The target was a DUF5640 domain-containing protein from Flavobacteriales.

Target sequence: MKKRLFYGIFLLMSLFSCERIIDNYWKEQERKNYTSPYMGTWTGTYTGDERGTFTLEVGKSGYIKRVTRTSGTFYEEQSMGCVMHDGTLQQVYSGDSKFMIQGSLRFGKGEWKKEGQRGTWVATRR

Starting nanobody, numbered sequentially rather than by an antibody scheme: DVQLVESGGGLVQPGGSLRLSCAASESTFSNFAMAWYRQGPGEQRELVAVIFFTGSALYADSVKGRFTISRDNAKNMVYLLMSNLRPEDTAVYYCNRFESEPWGQGTQVTVSS

A model of the two together, with the target as the first chain:
Amino acid sequence: MKKRLFYGIFLLMSLFSCERIIDNYWKEQERKNYTSPYMGTWTGTYTGDERGTFTLEVGKSGYIKRVTRTSGTFYEEQSMGCVMHDGTLQQVYSGDSKFMIQGSLRFGKGEWKKEGQRGTWVATRR
Amino acid sequence: DVQLVESGGGLVQPGGSLRLSCAASESTFSNFAMAWYRQGPGEQRELVAVIFFTGSALYADSVKGRFTISRDNAKNMVYLLMSNLRPEDTAVYYCNRFESEPWGQGTQVTVSS
Repeated sequence: MKKRLFYGIFLLMSLFSCERIIDNYWKEQERKNYTSPYMGTWTGTYTGDERGTFTLEVGKSGYIKRVTRTSGTFYEEQSMGCVMHDGTLQQVYSGDSKFMIQGSLRFGKGEWKKEGQRGTWVATRR
Repeated sequence: DVQLVESGGGLVQPGGSLRLSCAASESTFSNFAMAWYRQGPGEQRELVAVIFFTGSALYADSVKGRFTISRDNAKNMVYLLMSNLRPEDTAVYYCNRFESEPWGQGTQVTVSS
């Protein structure tokens, strides 16, 4: 049995939450002109077992349309995850590096994890 | 930032099909959610379909079952396969990263009997 099947199932479950939120926003947008309270560009730093910087570009739906991360010479970017109405981050995760952030944009802080490494982050909106 | 070129539009009869193409200039294209939008005469631009970097897709209710968004990350291409076209699908179609600006020139689709 290949592990790829299990990763596919896990990934689908994770993406399903944000995709449902965006789908609901899309349908509600036809009735209302909603904009996420967290829309904009957020700049943060993270520390712990590793240190670096990141940005989150949050769209009007709450979808995170661009995530960047820099640590030393390492750089990655992609779109993944969303910000709930209460500021909670969901599914902000890089499949390539396994870097994940969890926490709140309402309070501008949280935790990160990467393959057994961990730490904290803080962020502010630009 | 990213150069996006839409193509594949044209005049088609109701019930017909077209495939729109979107070519991206950046090699990091595969890491982003991409979307097709459209704008009819005198109307606001509306979201038609989204494809996430995972290949998962969402559609406007008005096009579900008729349109299919897809991507070819090796070629930095996004496609919109439009089937069973109706006059109300007439619009300029735009490709972009989901919820991003600026906009390209778009490609005109005209559905007319």

All structures and binding outcomes described here were computed predictions, not measurements.

The first design combined the nanobody substitutions F32V and L58F, and it ranked worse than the start. F32, in CDR1, had rested against target R66, E77, Q78 and S79, while L58, in CDR2, lay along a target helix at I22, D23 and W26. The variant could not be placed reliably, so its contacts could not show which change was responsible.

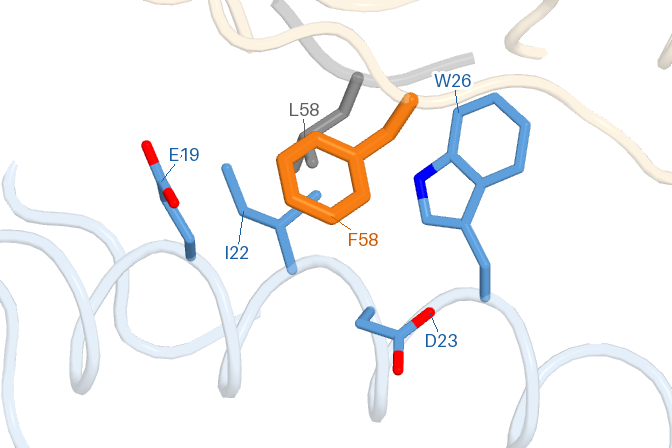
L58F beside target I22, D23 and W26, with the old side chain in gray, the new one in orange and the target in blue. In every panel, a dashed line is a polar contact in that particular model; the text goes by what most predictions agree on, which may be fewer bonds.

A33T, in CDR1, increased predicted affinity and became the current lead. Alanine had packed against target Y63 and made a backbone hydrogen bond to target S79. Threonine kept both and added a hydrogen bond to Y63, while binder E99 gained packing against target S61. The small hydroxyl-bearing side chain probably helped by engaging the tyrosine without displacing the backbone.

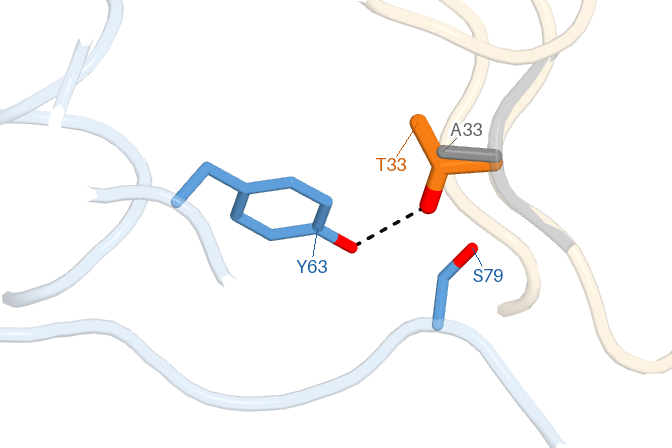
A33T with target Y63 and S79.

Adding L58E and E99D was predicted to diminish binding sharply. L58 had touched target I22 and W26, and E99, in CDR3, had hydrogen-bonded to target S61 and K65. No dependable complex emerged. A charge against that nonpolar patch, a shorter reach at position 99, or both may have been to blame.

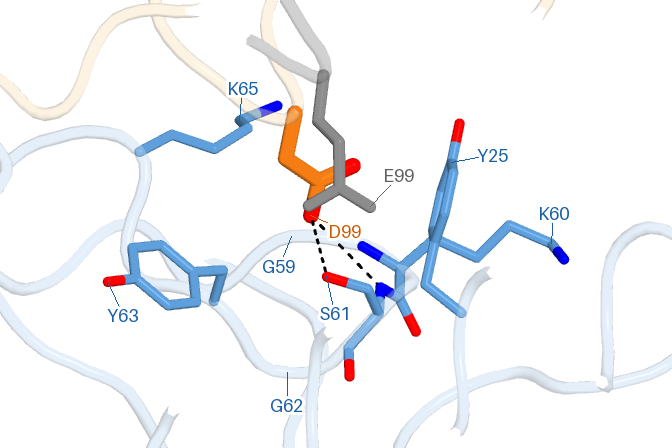
E99D near target G59, K60, S61 and K65.

The design carrying T33P and Y59S was predicted to bind more weakly than the current lead. Its binding mode was uncertain, but proline has neither a hydroxyl nor a backbone NH, which could have cost the hydrogen bonds to target Y63 and S79. Binder Y59 had only grazed target W26, though its loss may also have mattered.

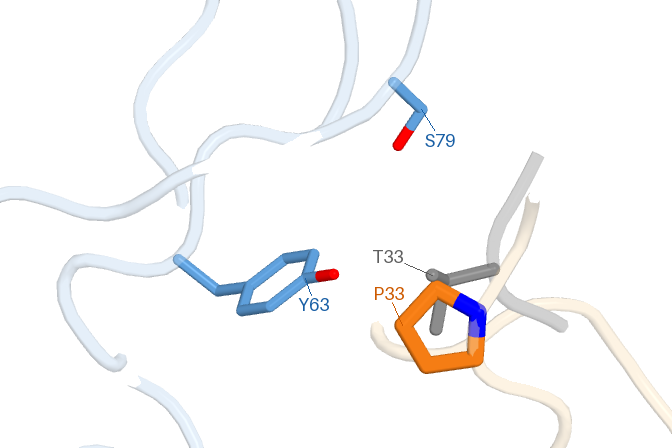
T33P with target Y63 and S79.

F98N alone caused a large decrease in predicted affinity. The CDR3 phenylalanine had packed against target I22 and Y63, and without it the nanobody found no convincing placement. A small polar amide was probably a poor replacement for a broad ring on this hydrophobic surface.

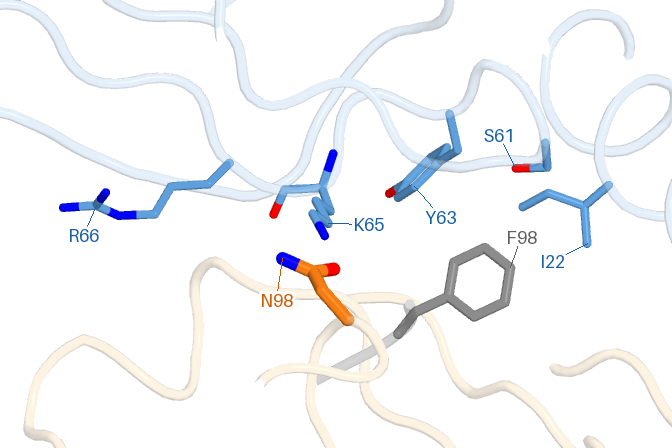
F98N laid onto the earlier design's pose, near target I22 and Y63.

With F32Y and F53N together, the design ranked far better and became the current lead, retaining T33. Y32 still packed against target R66 and E77 and now hydrogen-bonded to both, although it lost contact with Q78 and S79. In CDR2, N53 traded packing against target S79 and M80 for a hydrogen bond to the S79 backbone. Both substitutions gave polar target groups a partner, which plausibly explained the gain, but their shares could not be separated.

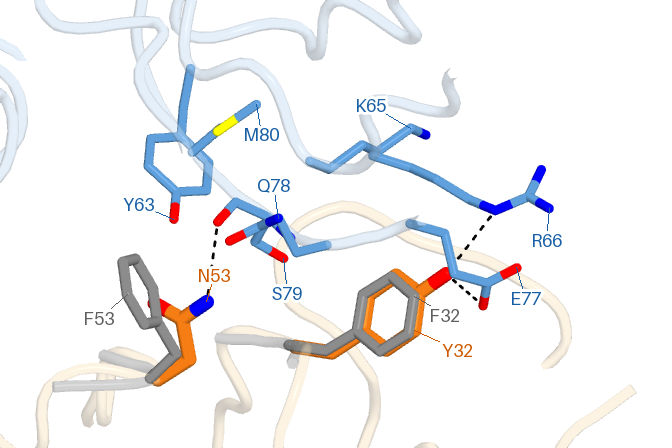
F32Y and F53N among target R66, E77, Q78, S79 and M80.

Predicted affinity decreased with Y32H and Y59F. Histidine kept the hydrogen bond and packing with target E77 but lost both with R66, suggesting that the shorter ring could not bridge the two. At binder position 59, faint contact with target D23 and W26 narrowed to W26 alone.

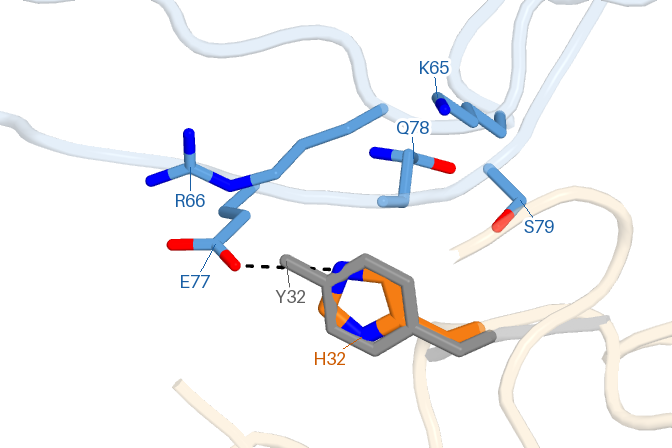
Y32H beside target R66 and E77.

T33A and N53F, which restored two starting residues, were predicted to be very harmful. They removed the side chains that had hydrogen-bonded to target Y63 and the S79 backbone, and the modelled complex became unreliable. Binder Y32 was still present, so it apparently could not sustain the improvement by itself.

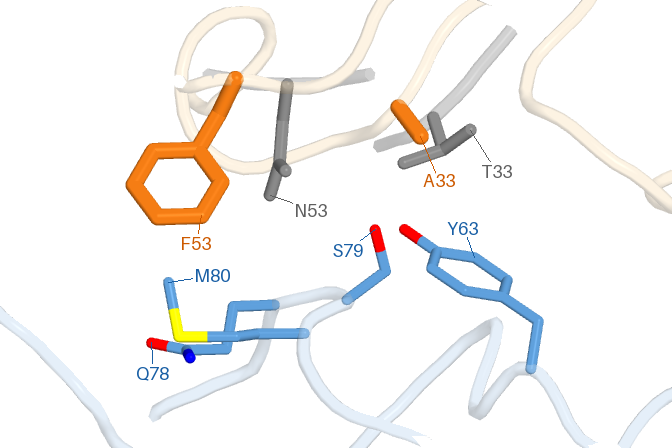
T33A and N53F with target Y63, S79 and M80.

A design pairing V50K with F98Y ranked far worse than the current lead. V50 had leaned on target W26, and F98 on target I22 and Y63. Both substitutions brought polar groups to largely nonpolar contacts, a possible cause that could not be checked without a trustworthy structure.

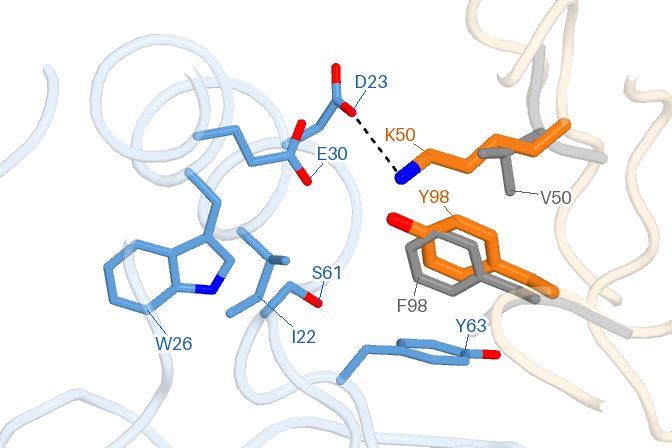
V50K and F98Y near target I22, W26 and Y63.

S56P and L58V were predicted to boost binding, and both were carried into the current lead. Proline gave up serine's hydrogen bond to target E19 and only brushed that residue. Valine stayed against target W26 but lost leucine's contact with D23, while binder Y32 picked up packing against target Q78. These contacts did not readily explain the gain, although proline may have stiffened CDR2 in a useful shape.

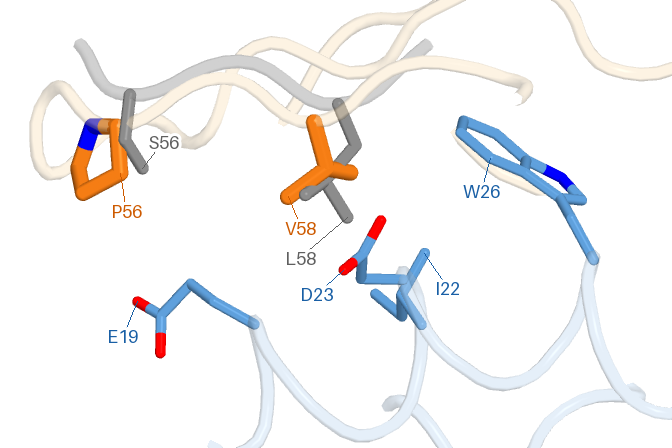
S56P and L58V along target E19, I22, D23 and W26.

T33A and N53F were then tried on this new lead, and predicted affinity again fell steeply. As before, the side chains bonding to target Y63 and S79 were gone and no clear binding mode remained. The recent CDR2 changes evidently did not compensate.

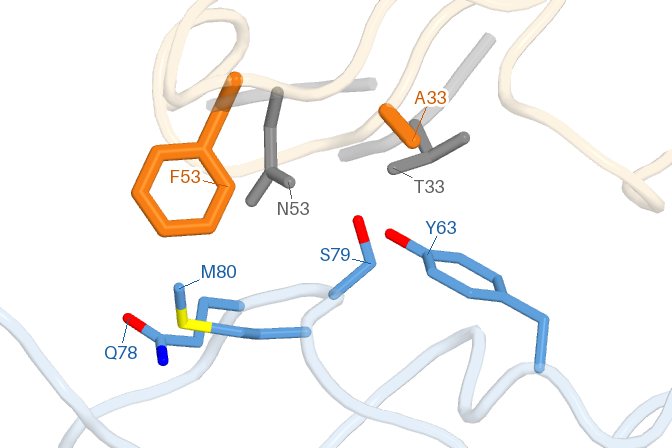
T33A and N53F beside target Y63, Q78, S79 and M80.

The combination of T33S and E99D was predicted to bind much more weakly. Serine preserved threonine's contacts with target Y63 and S79. Aspartate kept the hydrogen bonds to target S61 and K65 and added one to the K60 backbone, but no longer packed against K60 or S61. Each side chain was one carbon smaller, so looser packing may have contributed, though the contacts changed little for so large a drop.

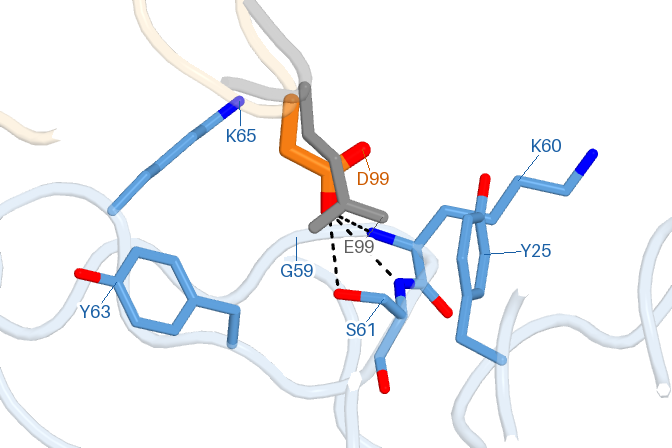
E99D with target G59, K60, S61 and K65.

On its own, F52Y was predicted to be harmful. The CDR2 ring packed against target E19, I22 and Y63 as before, and its new hydroxyl gained no hydrogen bond to the target. Elsewhere, binder E26 came near the like-charged target E77, and binder Y32 lost its packing with target Q78. A small shift across the interface may therefore have caused the decline.

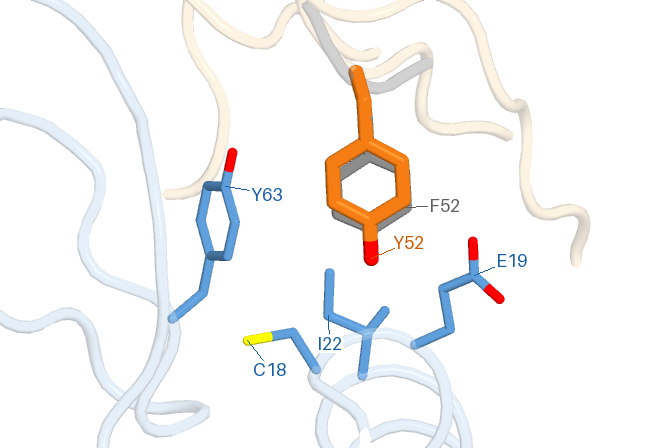
F52Y among target E19, I22 and Y63.

N31L with Y32Q ranked far worse. N31 had hydrogen-bonded to the backbone of target E77 and S79, and Y32 had bridged target R66 and E77. The variant's position on the target was unresolved, but leucine's side chain cannot form hydrogen bonds and glutamine lacks a ring for packing, so either could have loosened CDR1.

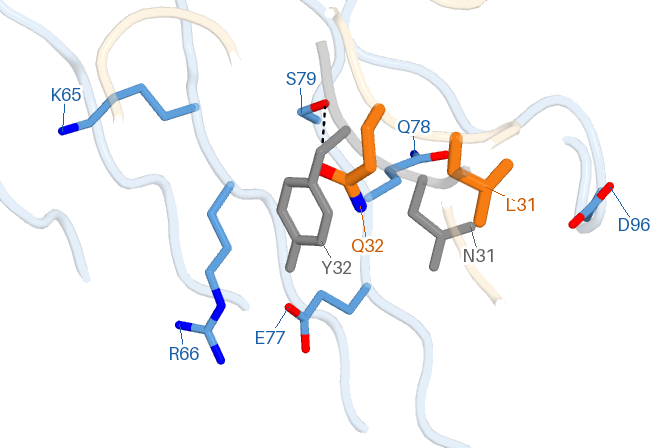
N31L and Y32Q near target R66, E77, Q78 and S79.

T54H was predicted to be harmless, ranking about level with the current lead, and was not kept. Threonine had only skimmed target E19, and histidine made no consistent contact, as might be expected at the edge of an interface.

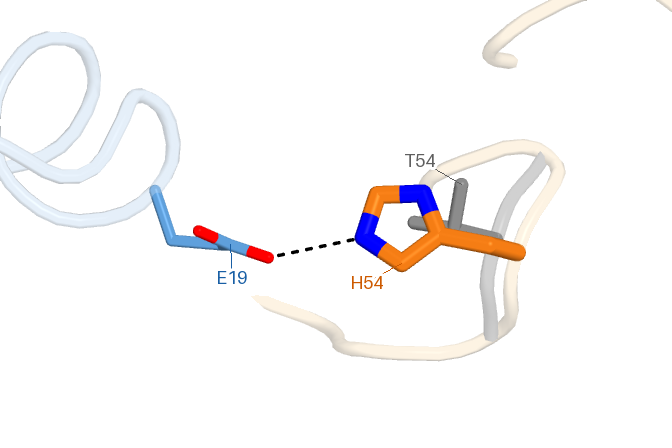
T54H near target E19.

Predicted affinity decreased greatly with Y32I and F52L. Isoleucine lost the hydrogen bonds and packing around target R66 and E77, leaving just a light touch on S79. Leucine reached target E19 but no longer I22 or Y63, and binder E99 lost its packing against target K60. The smaller aliphatic side chains seemed unable to cover the surface that the rings had spanned.

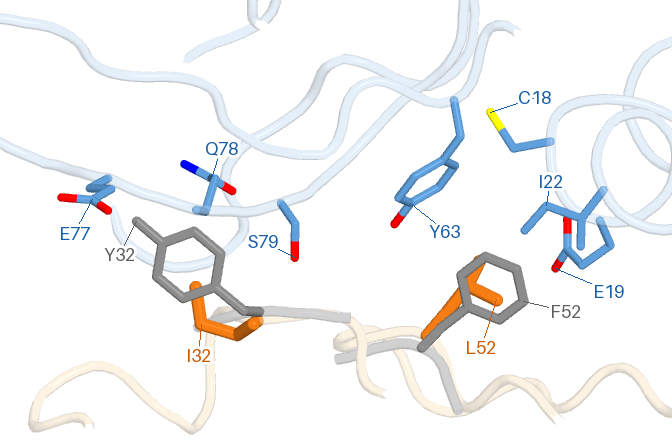
Y32I and F52L with target E19, I22, Y63, E77 and S79.

The single substitution E99F was predicted to diminish binding severely. Glutamate had fitted against target G59, K60 and S61, hydrogen-bonding to both the side chain and backbone of S61. Phenylalanine yielded no credible complex, probably because a bulky nonpolar ring could not satisfy this polar loop.

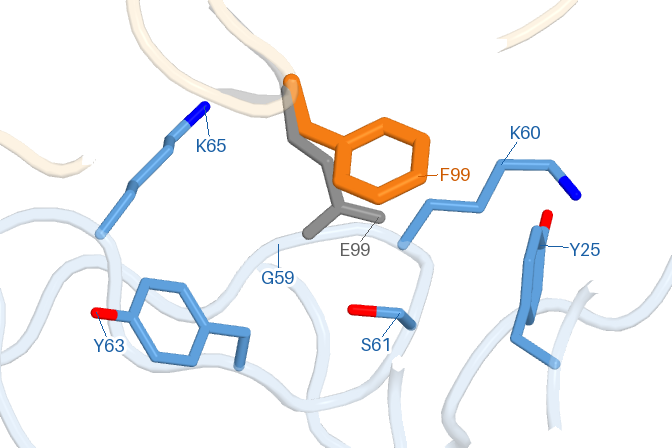
E99F laid onto the earlier design's pose, near target G59, K60, S61 and K65.

A design with T33F and N53F ranked far worse than the current lead. Large rings replaced the small side chains that had hydrogen-bonded to target Y63 and the S79 backbone. Lost bonds and crowding were both plausible causes, but the predicted arrangement was too uncertain to distinguish them.

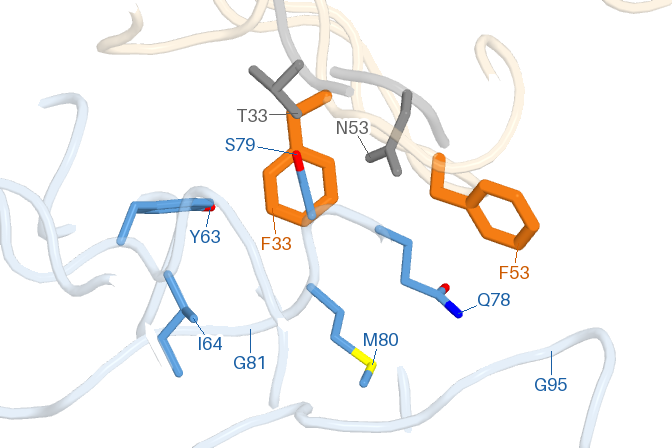
T33F and N53F among target Y63, S79 and M80.

The best design overall carried F32Y, A33T, F53N, S56P and L58V. It was predicted to bind far more tightly than the starting nanobody, and its interface was modelled with confidence.

Final sequence: DVQLVESGGGLVQPGGSLRLSCAASESTFSNYTMAWYRQGPGEQRELVAVIFNTGPAVYADSVKGRFTISRDNAKNMVYLLMSNLRPEDTAVYYCNRFESEPWGQGTQVTVSS

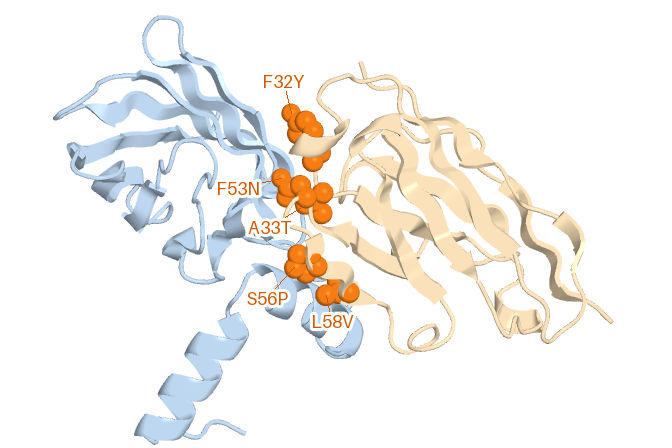
The final complex, with the target in pale blue, the binder in pale orange and the side chains that differ from the start as orange spheres.

Against this target, the predictions favored hydrogen-bonding side chains along the surface formed by target Y63, R66 and E77 through S79. On the binder, that meant a tyrosine at 32 to bridge target R66 and E77, a compact threonine at 33 to engage target Y63, and asparagines at 31 and 53 facing the target backbone. They also favored glutamate at binder position 99 for the target loop at K60 and S61. Phenylalanine there ranked far worse, as did both paired designs containing aspartate.

Nonpolar side chains were preferred elsewhere: phenylalanines at binder positions 52 and 98 against target I22 and Y63, with binder L47, V50, V58 and A60 around target W26, although 47 and 60 were never varied. Binder P56 and V58 were predicted to be helpful as a pair, and position 54 tolerated histidine. Bearing in mind that many substitutions were tested only in pairs, the predictions argued against charges beside target W26, smaller or more polar replacements for binder F52 and F98, and the loss of the hydrogen-bonding side chains at binder positions 31, 32, 33, 53 and 99.